# Mutating a nanobody against emfourin

The target is the protealysin inhibitor emfourin, from Demequina: MIIALEVSGGFVAAPGLAESHRLDTGTLEPALAREVEAIVGGVDAFALPPQVGESRPGGADRFTYALTFRDDDRVHAVELTDPIADPSLARLVEIVRAGPRGA

The starting nanobody, numbered sequentially along its chain: QVQLQESGGGLVQPGGSLRLSCAASGSIFRIYAMGWYRQAPGKQREQVATIYLRGMKEYADSVKGRFTISRDNAKNTVYLQMNSLKPEDTAVYYCNAVVSDPDNDVVDSWGQGTQVTVSS

Predicted complex (target, then binder):
């Protein structure tokens, strides 16, 4: 499973504050891969609404998270806004952010 | 409904260049990802390049340094610049997009494909 994460927002749109990360569960440590897969299944990630959390006009001081999930036969995308209310989704974002930076 | 239109395929000599274009049209709320996959005869479809909602780019290892993906958000169009083409790049190239429609359904949309042939 491929999970792509793009992070943006906050007070200043400095070039170094935007983040992107990519996670491939096929290359993770087995225990971490099982945790990620359990989160994805437990939150039913492929059935989440495309926007989760409160979207506020003029809320430029909040971080936003764009997640894209791709499995062999499925694709889905979800946008999240801080604070992430679901602890499992918050943990998933934390795991992906700790991984390799994308381009 | 979202439609993807590819263009720019063709026959080229080894070492040559081609530029693919893919334009998305229809009822689009948001484009989360766009890019190309390719399929050679007798092989599985493979990712070539993807550009994500906020500009993250992803490439297959076999094309890194030779292919460049780019996007024009005003036109909902993605481009693939293919340089230093090899016979191994011969395939049908399919545009792919992860999009939502106005009802917020997220769908995996595919173009009809464009043939790229690299042969002397």
């Amino acid at each position: 499973m491929i999970i792509a994460l793009e992070v943006s927002g906050g007070f200043v749109a400095a070039p170094g504050l935007a983040e992107s990360h990519r996670l491939d569960t096929g290359t993770l440590e087995p225990a971490l891969a099982r945790e990620v897969e359990a989160i994805v299944g437990g939150v039913d990630a492929f059935a989440l609404p495309p926007q989760v959390g409160e979207s506020r006009p003029g809320g430029a001081d909040r971080f936003t998270y764009a997640l894209t999930f791709r499995d062999d036969d499925r694709v889905h995308a979800v946008e999240l806004t801080d604070p992430i209310a679901d602890p499992s989704l918050a943990r998933l974002v934390e795991i992906v952010r700790a991984g390799p930076r994308g381009a | 409904q979202v439609q993807l239109q590819e263009s720019g395929g063709g026959l080229v000599q080894p070492g040559g260049s081609l530029r693919l274009s893919c334009a998305a049209s229809g009822s689009i709320f948001r484009i989360y990802a766009m890019g190309w996959y390719r399929q050679a005869p007798g092989k599985q479809r493979e990712q070539v390049a993807t550009i994500y909602l906020r500009g993250m780019k992803e490439y297959a290892d076999s094309v890194k340094g030779r292919f460049t993906i780019s996007r024009d958000n005003a036109k909902n169009t993605v481009y693939l610049q293919m340089n230093s083409l090899k016979p191994e790049d011969t395939a049908v190239y399919y545009c792919n997009a992860v999009v939502s429609d106005p009802d917020n359904d997220v769908v995996d949309s595919w173009g009809q494909g464009t043939q790229v042939t690299v042969s002397s």

Every structure and effect described here comes from a computer prediction, not a measurement.

## A33L

What does A33L in CDR1 do to the starting design? The mutant is far less likely to bind, by the model. A33 has no stable contact with the target, and with leucine there the model cannot place the nanobody reliably. The contacts do not explain why, and the starting design remains the current lead.

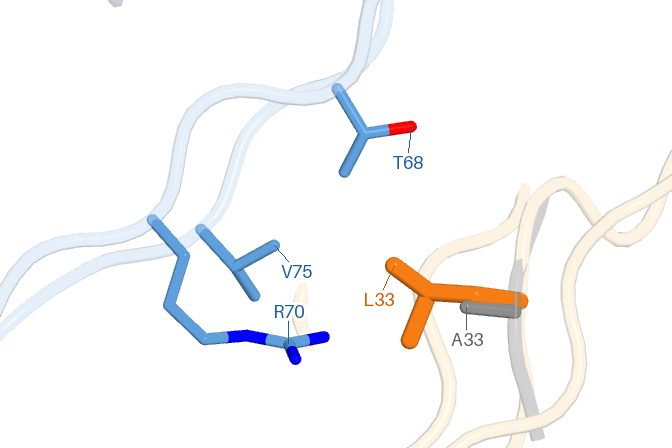
A33L near target T68, R70 and V75, with the old side chain in gray, the new one in orange and target residues in blue. Here and below, any dashes link polar atoms that lie close in one sampled model; some don't hold up in repeat predictions, and the text doesn't count them.

## Y32F/R54Y/D105E

How does Y32F/R54Y/D105E, with a mutation in each CDR, fare? It is predicted to bind far more tightly and becomes the current lead.

Y32 rests against target A77 and E79, while F32, lacking the hydroxyl, also reaches P50 and V78. R54 forms a salt bridge with target E79 and hydrogen bonds with S8 and T64. Y54 gives up the salt bridge and the S8 bond, but hydrogen-bonds to T64 and E79 and spreads its ring over E6, V7, S8 and A66. Residue 105 makes no lasting contact in either form.

Elsewhere, binder S100 meets target P50, while binder M56 leaves target G102 and binder D108 loses its salt bridge to target R70. Broader aromatic packing plausibly drives the gain, though this mutant alone cannot divide the credit.

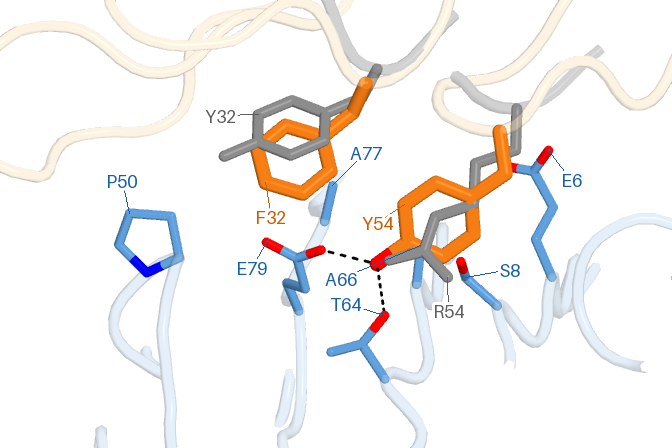
R54Y and Y32F with target E6, S8, P50, T64, A66, A77 and E79.

## A33L again

What does A33L do in this background? Now the mutant is more likely to bind, by the model, and it takes over as the current lead. A33 grazes target R70, and L33 grazes both T68 and R70. The larger side chain may fill a little space, but such faint contacts hardly explain the reversal. A mutation's effect can depend on the sequence around it.

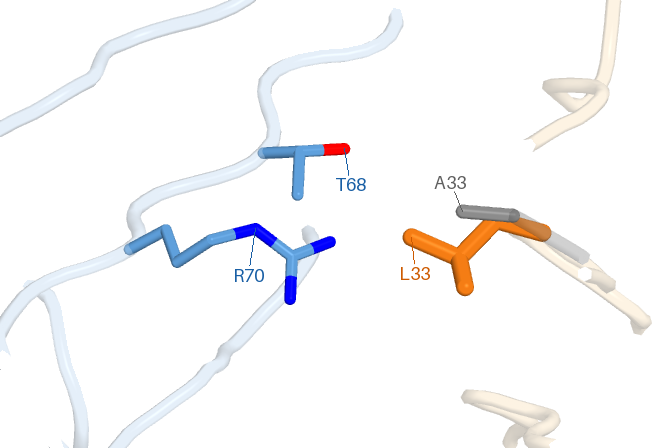
A33L beside target T68 and R70.

## Y52D/M56V/E105D

What follows from Y52D/M56V/E105D, in CDR2 and CDR3? Predicted binding is far weaker, and no reliable complex emerges. In the current lead, Y52 lies on target A4, E6 and T68, M56 lies on E6 and S20, and E105 only brushes P50. Aspartate at 52 would put a negative charge near target E6, and valine has less reach than methionine. Either could contribute, and the mutant is dropped.

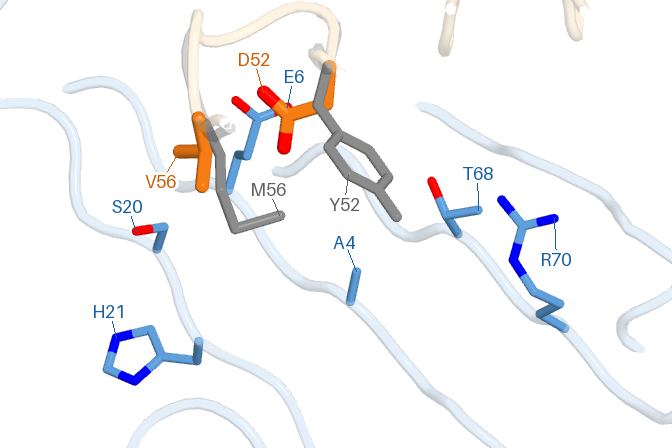
M56V and Y52D laid onto the earlier design's pose, near target A4, E6, S20 and T68.

## R30Y/G55R/D108H

How does the model respond to R30Y/G55R/D108H, spread across the three CDRs? It finds the mutant far less likely to bind and settles on no clear pose. Tyrosine cannot keep R30's salt bridge to target E79. G55 hydrogen-bonds to target E6 through its backbone, in a geometry that may need glycine. D108, which touches target V75, also loses its negative charge. The cause is unresolved, and the current lead stays.

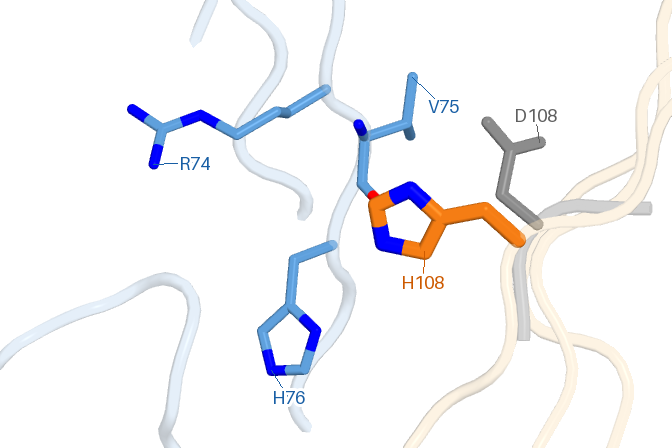
D108H beside target R74, V75 and H76.

## F32V/E58R/N104L/D108S

What about F32V/E58R/N104L/D108S, which again alters every CDR? This mutant is predicted to bind far more weakly, with its placement uncertain, and is set aside. Valine would cover less of target P50, A77 and V78 than F32 does. E58R replaces the salt bridge to target R22 with a pair of like charges. The contacts of N104 with target P50 and D108 with target V75 are also at stake, so no single mutation can be blamed.

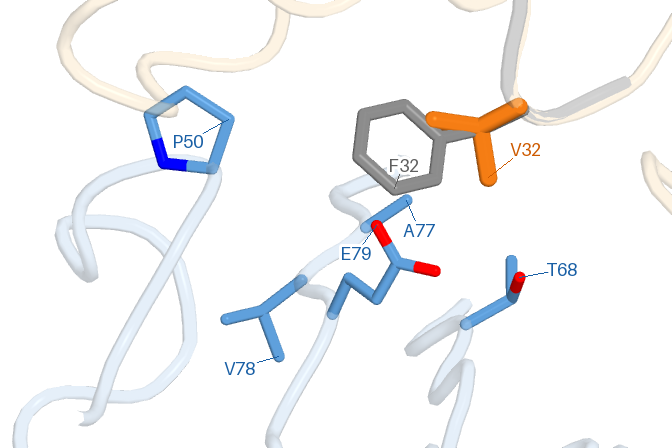
F32V laid onto the earlier design's pose, near target P50, A77, V78 and E79.

## F32Y/L53M/Y54I/N104I

Where does F32Y/L53M/Y54I/N104I, also spanning all three CDRs, leave the design? It is far less likely to bind, by the model, which offers no trustworthy pose. Isoleucine cannot supply Y54's hydrogen bonds to target T64 and E79, and F32Y returns a hydroxyl to a largely nonpolar patch. L53's backbone bond to target E6 and N104's contact with target P50 could also be disturbed. These effects cannot be separated here, and none of the mutations is kept.

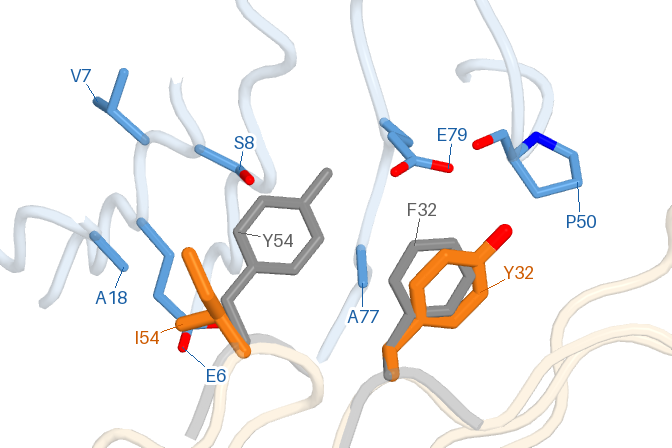
Y54I and F32Y laid onto the earlier design's pose, near target E6, V7, S8, P50, A77 and E79.

## F32E/Y52V/E58F/N104D

What comes of F32E/Y52V/E58F/N104D, another set across the CDRs? The prediction is for far weaker binding, without a well-defined complex. F32E and N104D bring negative charges toward target P50, which cannot pair with them. Y52V removes the ring over target A4, E6 and T68, and E58F removes the charge that pairs with target R22. Any of these could matter, and the current lead is unchanged.

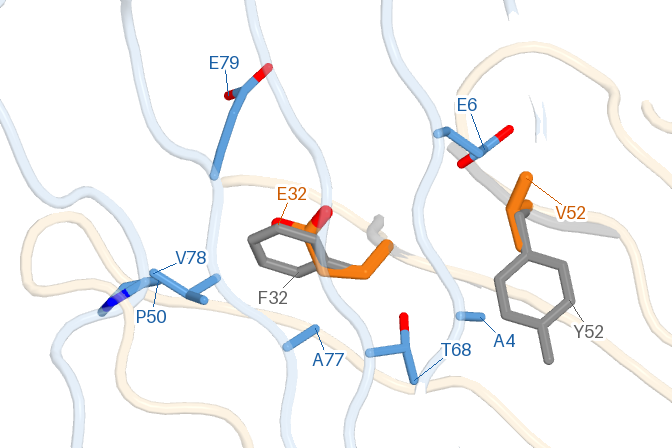
F32E and Y52V laid onto the earlier design's pose, near target A4, E6, P50, T68, A77 and V78.

## Y52A

What happens with Y52A alone, in CDR2? The mutant is predicted to bind far more weakly and is discarded. Alanine still touches target E6 but no longer reaches A4 or T68. Binder L53 picks up target A66, while the framework's Y37 loses a hydrogen bond to target R70. The large ring seems to be needed to cover this surface, which fits the poor results of the mutants carrying aspartate or valine here.

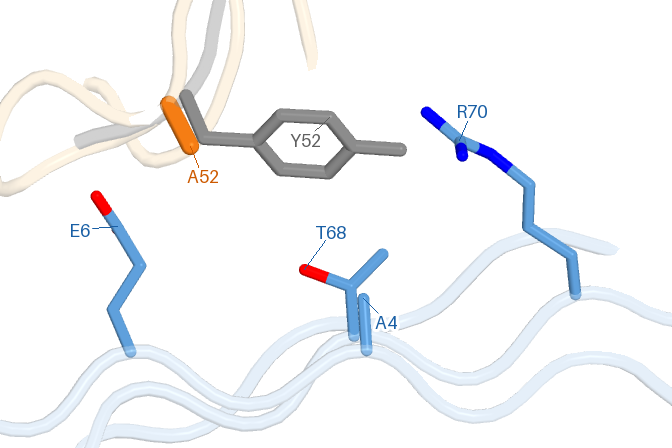
Y52A with target A4, E6, T68 and R70.

## L33S

How does L33S in CDR1 compare with the current lead? It is less likely to bind, by the model, so leucine stays. Serine loses the light contacts with target T68 and R70, and the bond from binder Y37 to target R70 disappears too. As with alanine in this background, a small side chain may leave space unfilled.

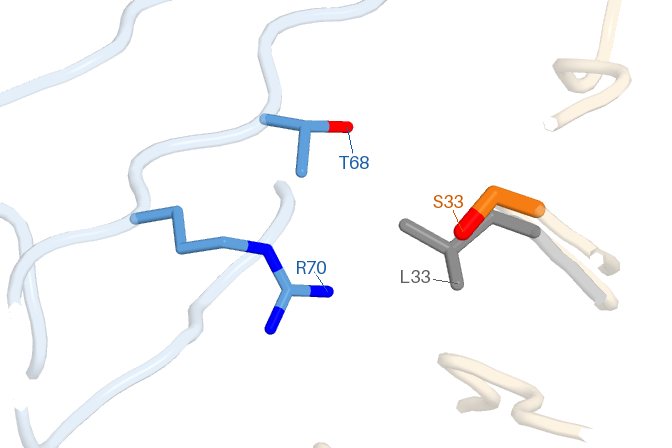
L33S near target T68 and R70.

## L53N

What is the effect of L53N in CDR2? Binding is predicted to be far weaker, and the model cannot dock the mutant with confidence. L53's only steady contact is a backbone hydrogen bond to target E6, which asparagine could also make, so the contacts do not explain the drop. Leucine may help shape the loop, and it is retained.

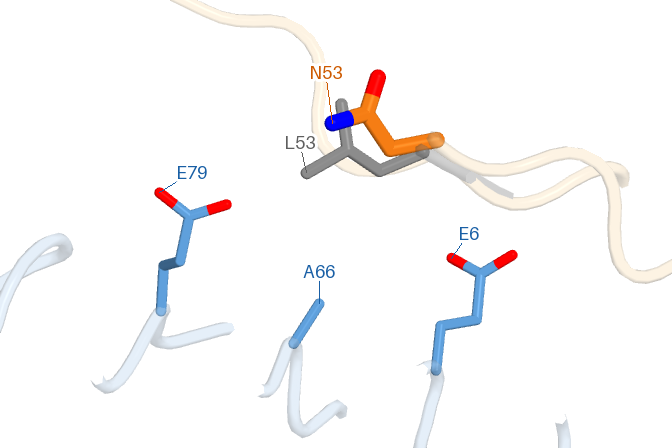
L53N near target E6, A66 and E79.

## F32Y

What does F32Y in CDR1 do by itself? By the model, the mutant is far less likely to bind. The ring keeps target P50 and A77 but trades V78 for E79, which binder L53 now touches as well. The added hydroxyl probably shifts the ring off its nonpolar seat. This suggests that Y32F contributed to the earlier gain, and F32 stays.

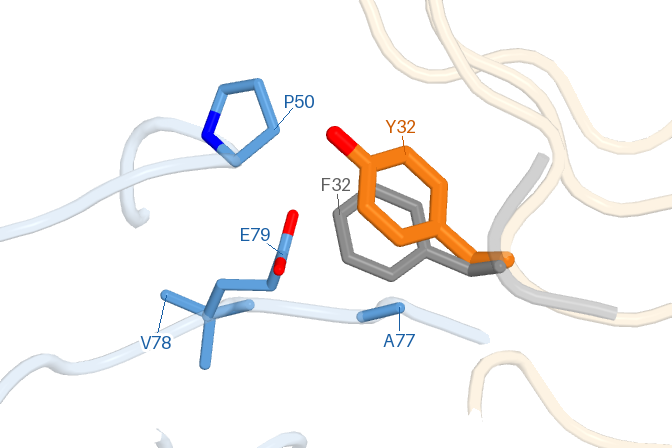
F32Y with target P50, A77, V78 and E79.

## R30K

How does R30K in CDR1 turn out? It is predicted to bind more tightly and becomes the current lead. Lysine keeps arginine's salt bridge to target E79 and adds a hydrogen bond to Q51, in a target loop. Its compact charged tip may be easier to fit between the two partners.

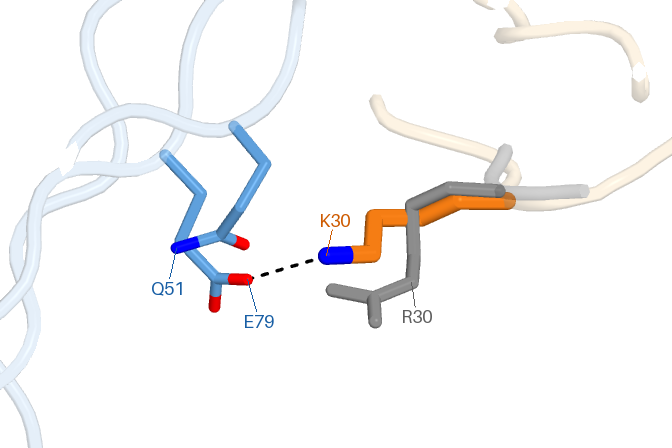
R30K with target Q51 and E79.

## L33I/V98T/V106E

What does the model make of L33I/V98T/V106E, in CDR1 and CDR3? It rates the mutant far less likely to bind, so the current lead stands. I33 sits more firmly on target T68 than L33 does, but T98 only skims target V75, where V98 packs. V106 rests on target P50 and H76, whereas E106 leaves P50 and hydrogen-bonds to H76 and the backbone of A77. Binder D108 also loses target V75. The new bonds may not repay the lost nonpolar packing, though no mutation is isolated.

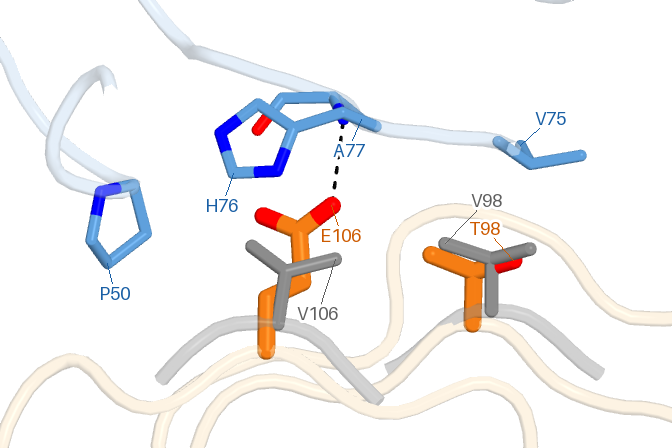
V106E and V98T with target P50, V75, H76 and A77.

## L53D/G55M/V98I

What is the result of L53D/G55M/V98I, in CDR2 and CDR3? Far weaker binding is predicted, with no dependable pose, and the mutant is dropped. Both L53 and G55 bond to target E6 through their backbones. Aspartate would add a like charge near that glutamate, methionine may strain the glycine's turn, and V98I adds bulk against target V75. Their separate effects are unknown.

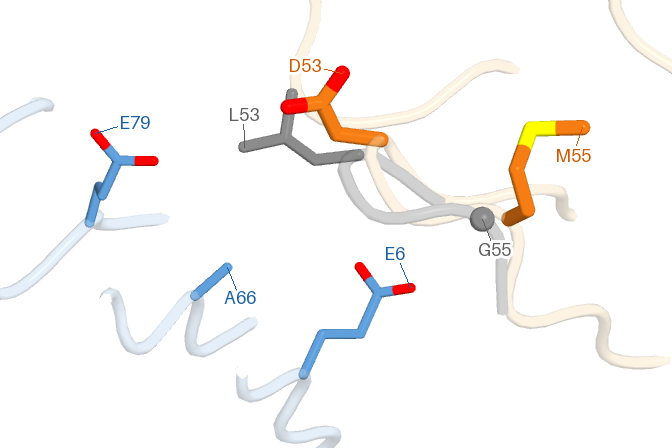
L53D and G55M near target E6, A66 and E79.

## Y54E

How does Y54E in CDR2 affect the current lead? The mutant is far less likely to bind, by the model, and Y54 is kept. Glutamate retains the backbone bond to target E6 and touches E6 and S8. It loses the packing on target V7, T64, Y65 and A66 and the hydrogen bonds to T64 and E79.

Other contacts shift: binder Y52 and E58 engage target R70 as binder Y37 lets go, binder M56 reaches target G102, and binder D108 leaves target V75. A smaller, acidic side chain probably suits this broad site between two target glutamates poorly.

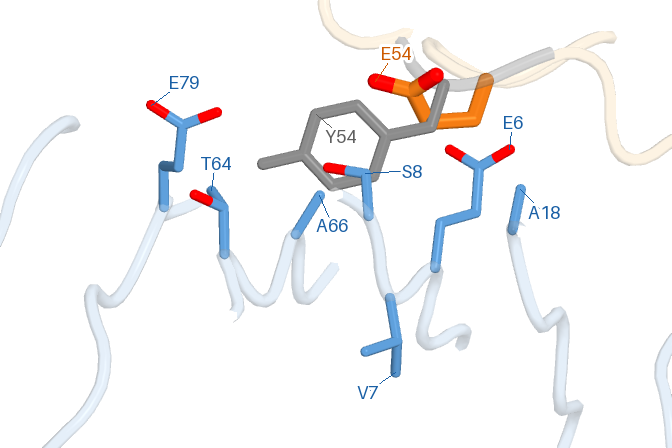
Y54E with target E6, V7, S8, T64, A66 and E79.

## F29S/K57I/V107L/D108E

What does F29S/K57I/V107L/D108E, distributed over the three CDRs, bring? It is predicted to bind more tightly and becomes the current lead. Residues 29 and 107 have no stable target contact before or after, and residue 57 just brushes target A103 either way. E108 keeps D108's contact with target V75 and adds a salt bridge to R70, while binder Y37 loses its bond to that arginine. Glutamate's extra reach is a plausible cause, but the other mutations could act through loop shape.

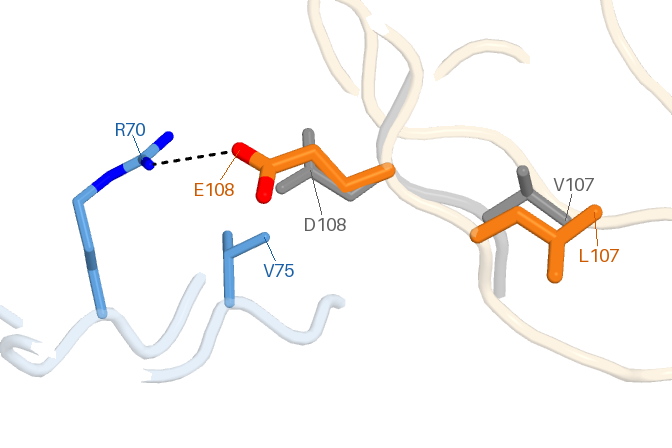
D108E and V107L near target R70 and V75.

## What emfourin wants from a binder

The best design carries F29S/R30K/Y32F/A33L/R54Y/K57I/D105E/V107L/D108E. It is predicted to bind far more tightly than the starting nanobody, and its interface is modelled with confidence.

Its sequence: QVQLQESGGGLVQPGGSLRLSCAASGSISKIFLMGWYRQAPGKQREQVATIYLYGMIEYADSVKGRFTISRDNAKNTVYLQMNSLKPEDTAVYYCNAVVSDPDNEVLESWGQGTQVTVSS

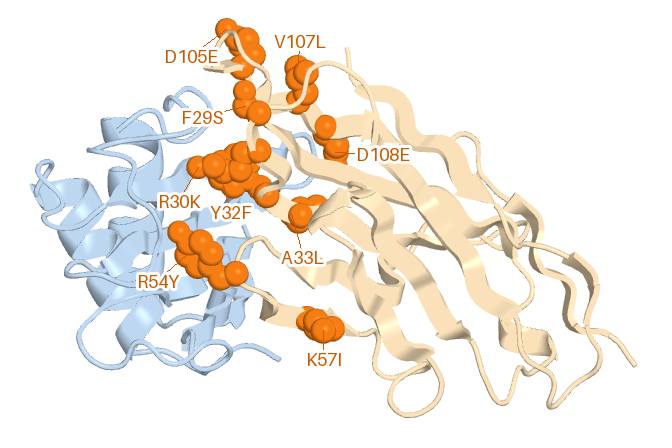
The whole final complex, with the target in pale blue, the binder in pale orange and side chains that differ from the start as orange spheres.

The predictions favor a CDR2 whose backbone, from L53 through M56, hydrogen-bonds to target E6, with aromatic rings covering the nearby strands. Y52 lies over target A4 and T68, while Y54 spans V7, S8 and A66 and bonds to T64 and E79. Leucine is preferred to asparagine at 53. Keeping G55 and M56 looks prudent, although they were changed only alongside other mutations.

Nonpolar side chains suit the adjoining surface. F32 fits target P50, A77 and V78, and with F32 and Y54 in place, leucine at 33 does better than alanine or serine. V98 on target V75 and V106 on P50 and H76 appear useful, on less direct evidence.

Around this packing, the favored design pairs opposite charges: binder K30 with target E79, binder E58 with target R22, and binder E108 with target R70. Of these, only K30 was tested alone.

The predictions argue against shrinking residue 52, placing an acid at 54, adding a hydroxyl to the ring at 32, or trading nonpolar contacts for polar ones on the assumption that extra hydrogen bonds will compensate.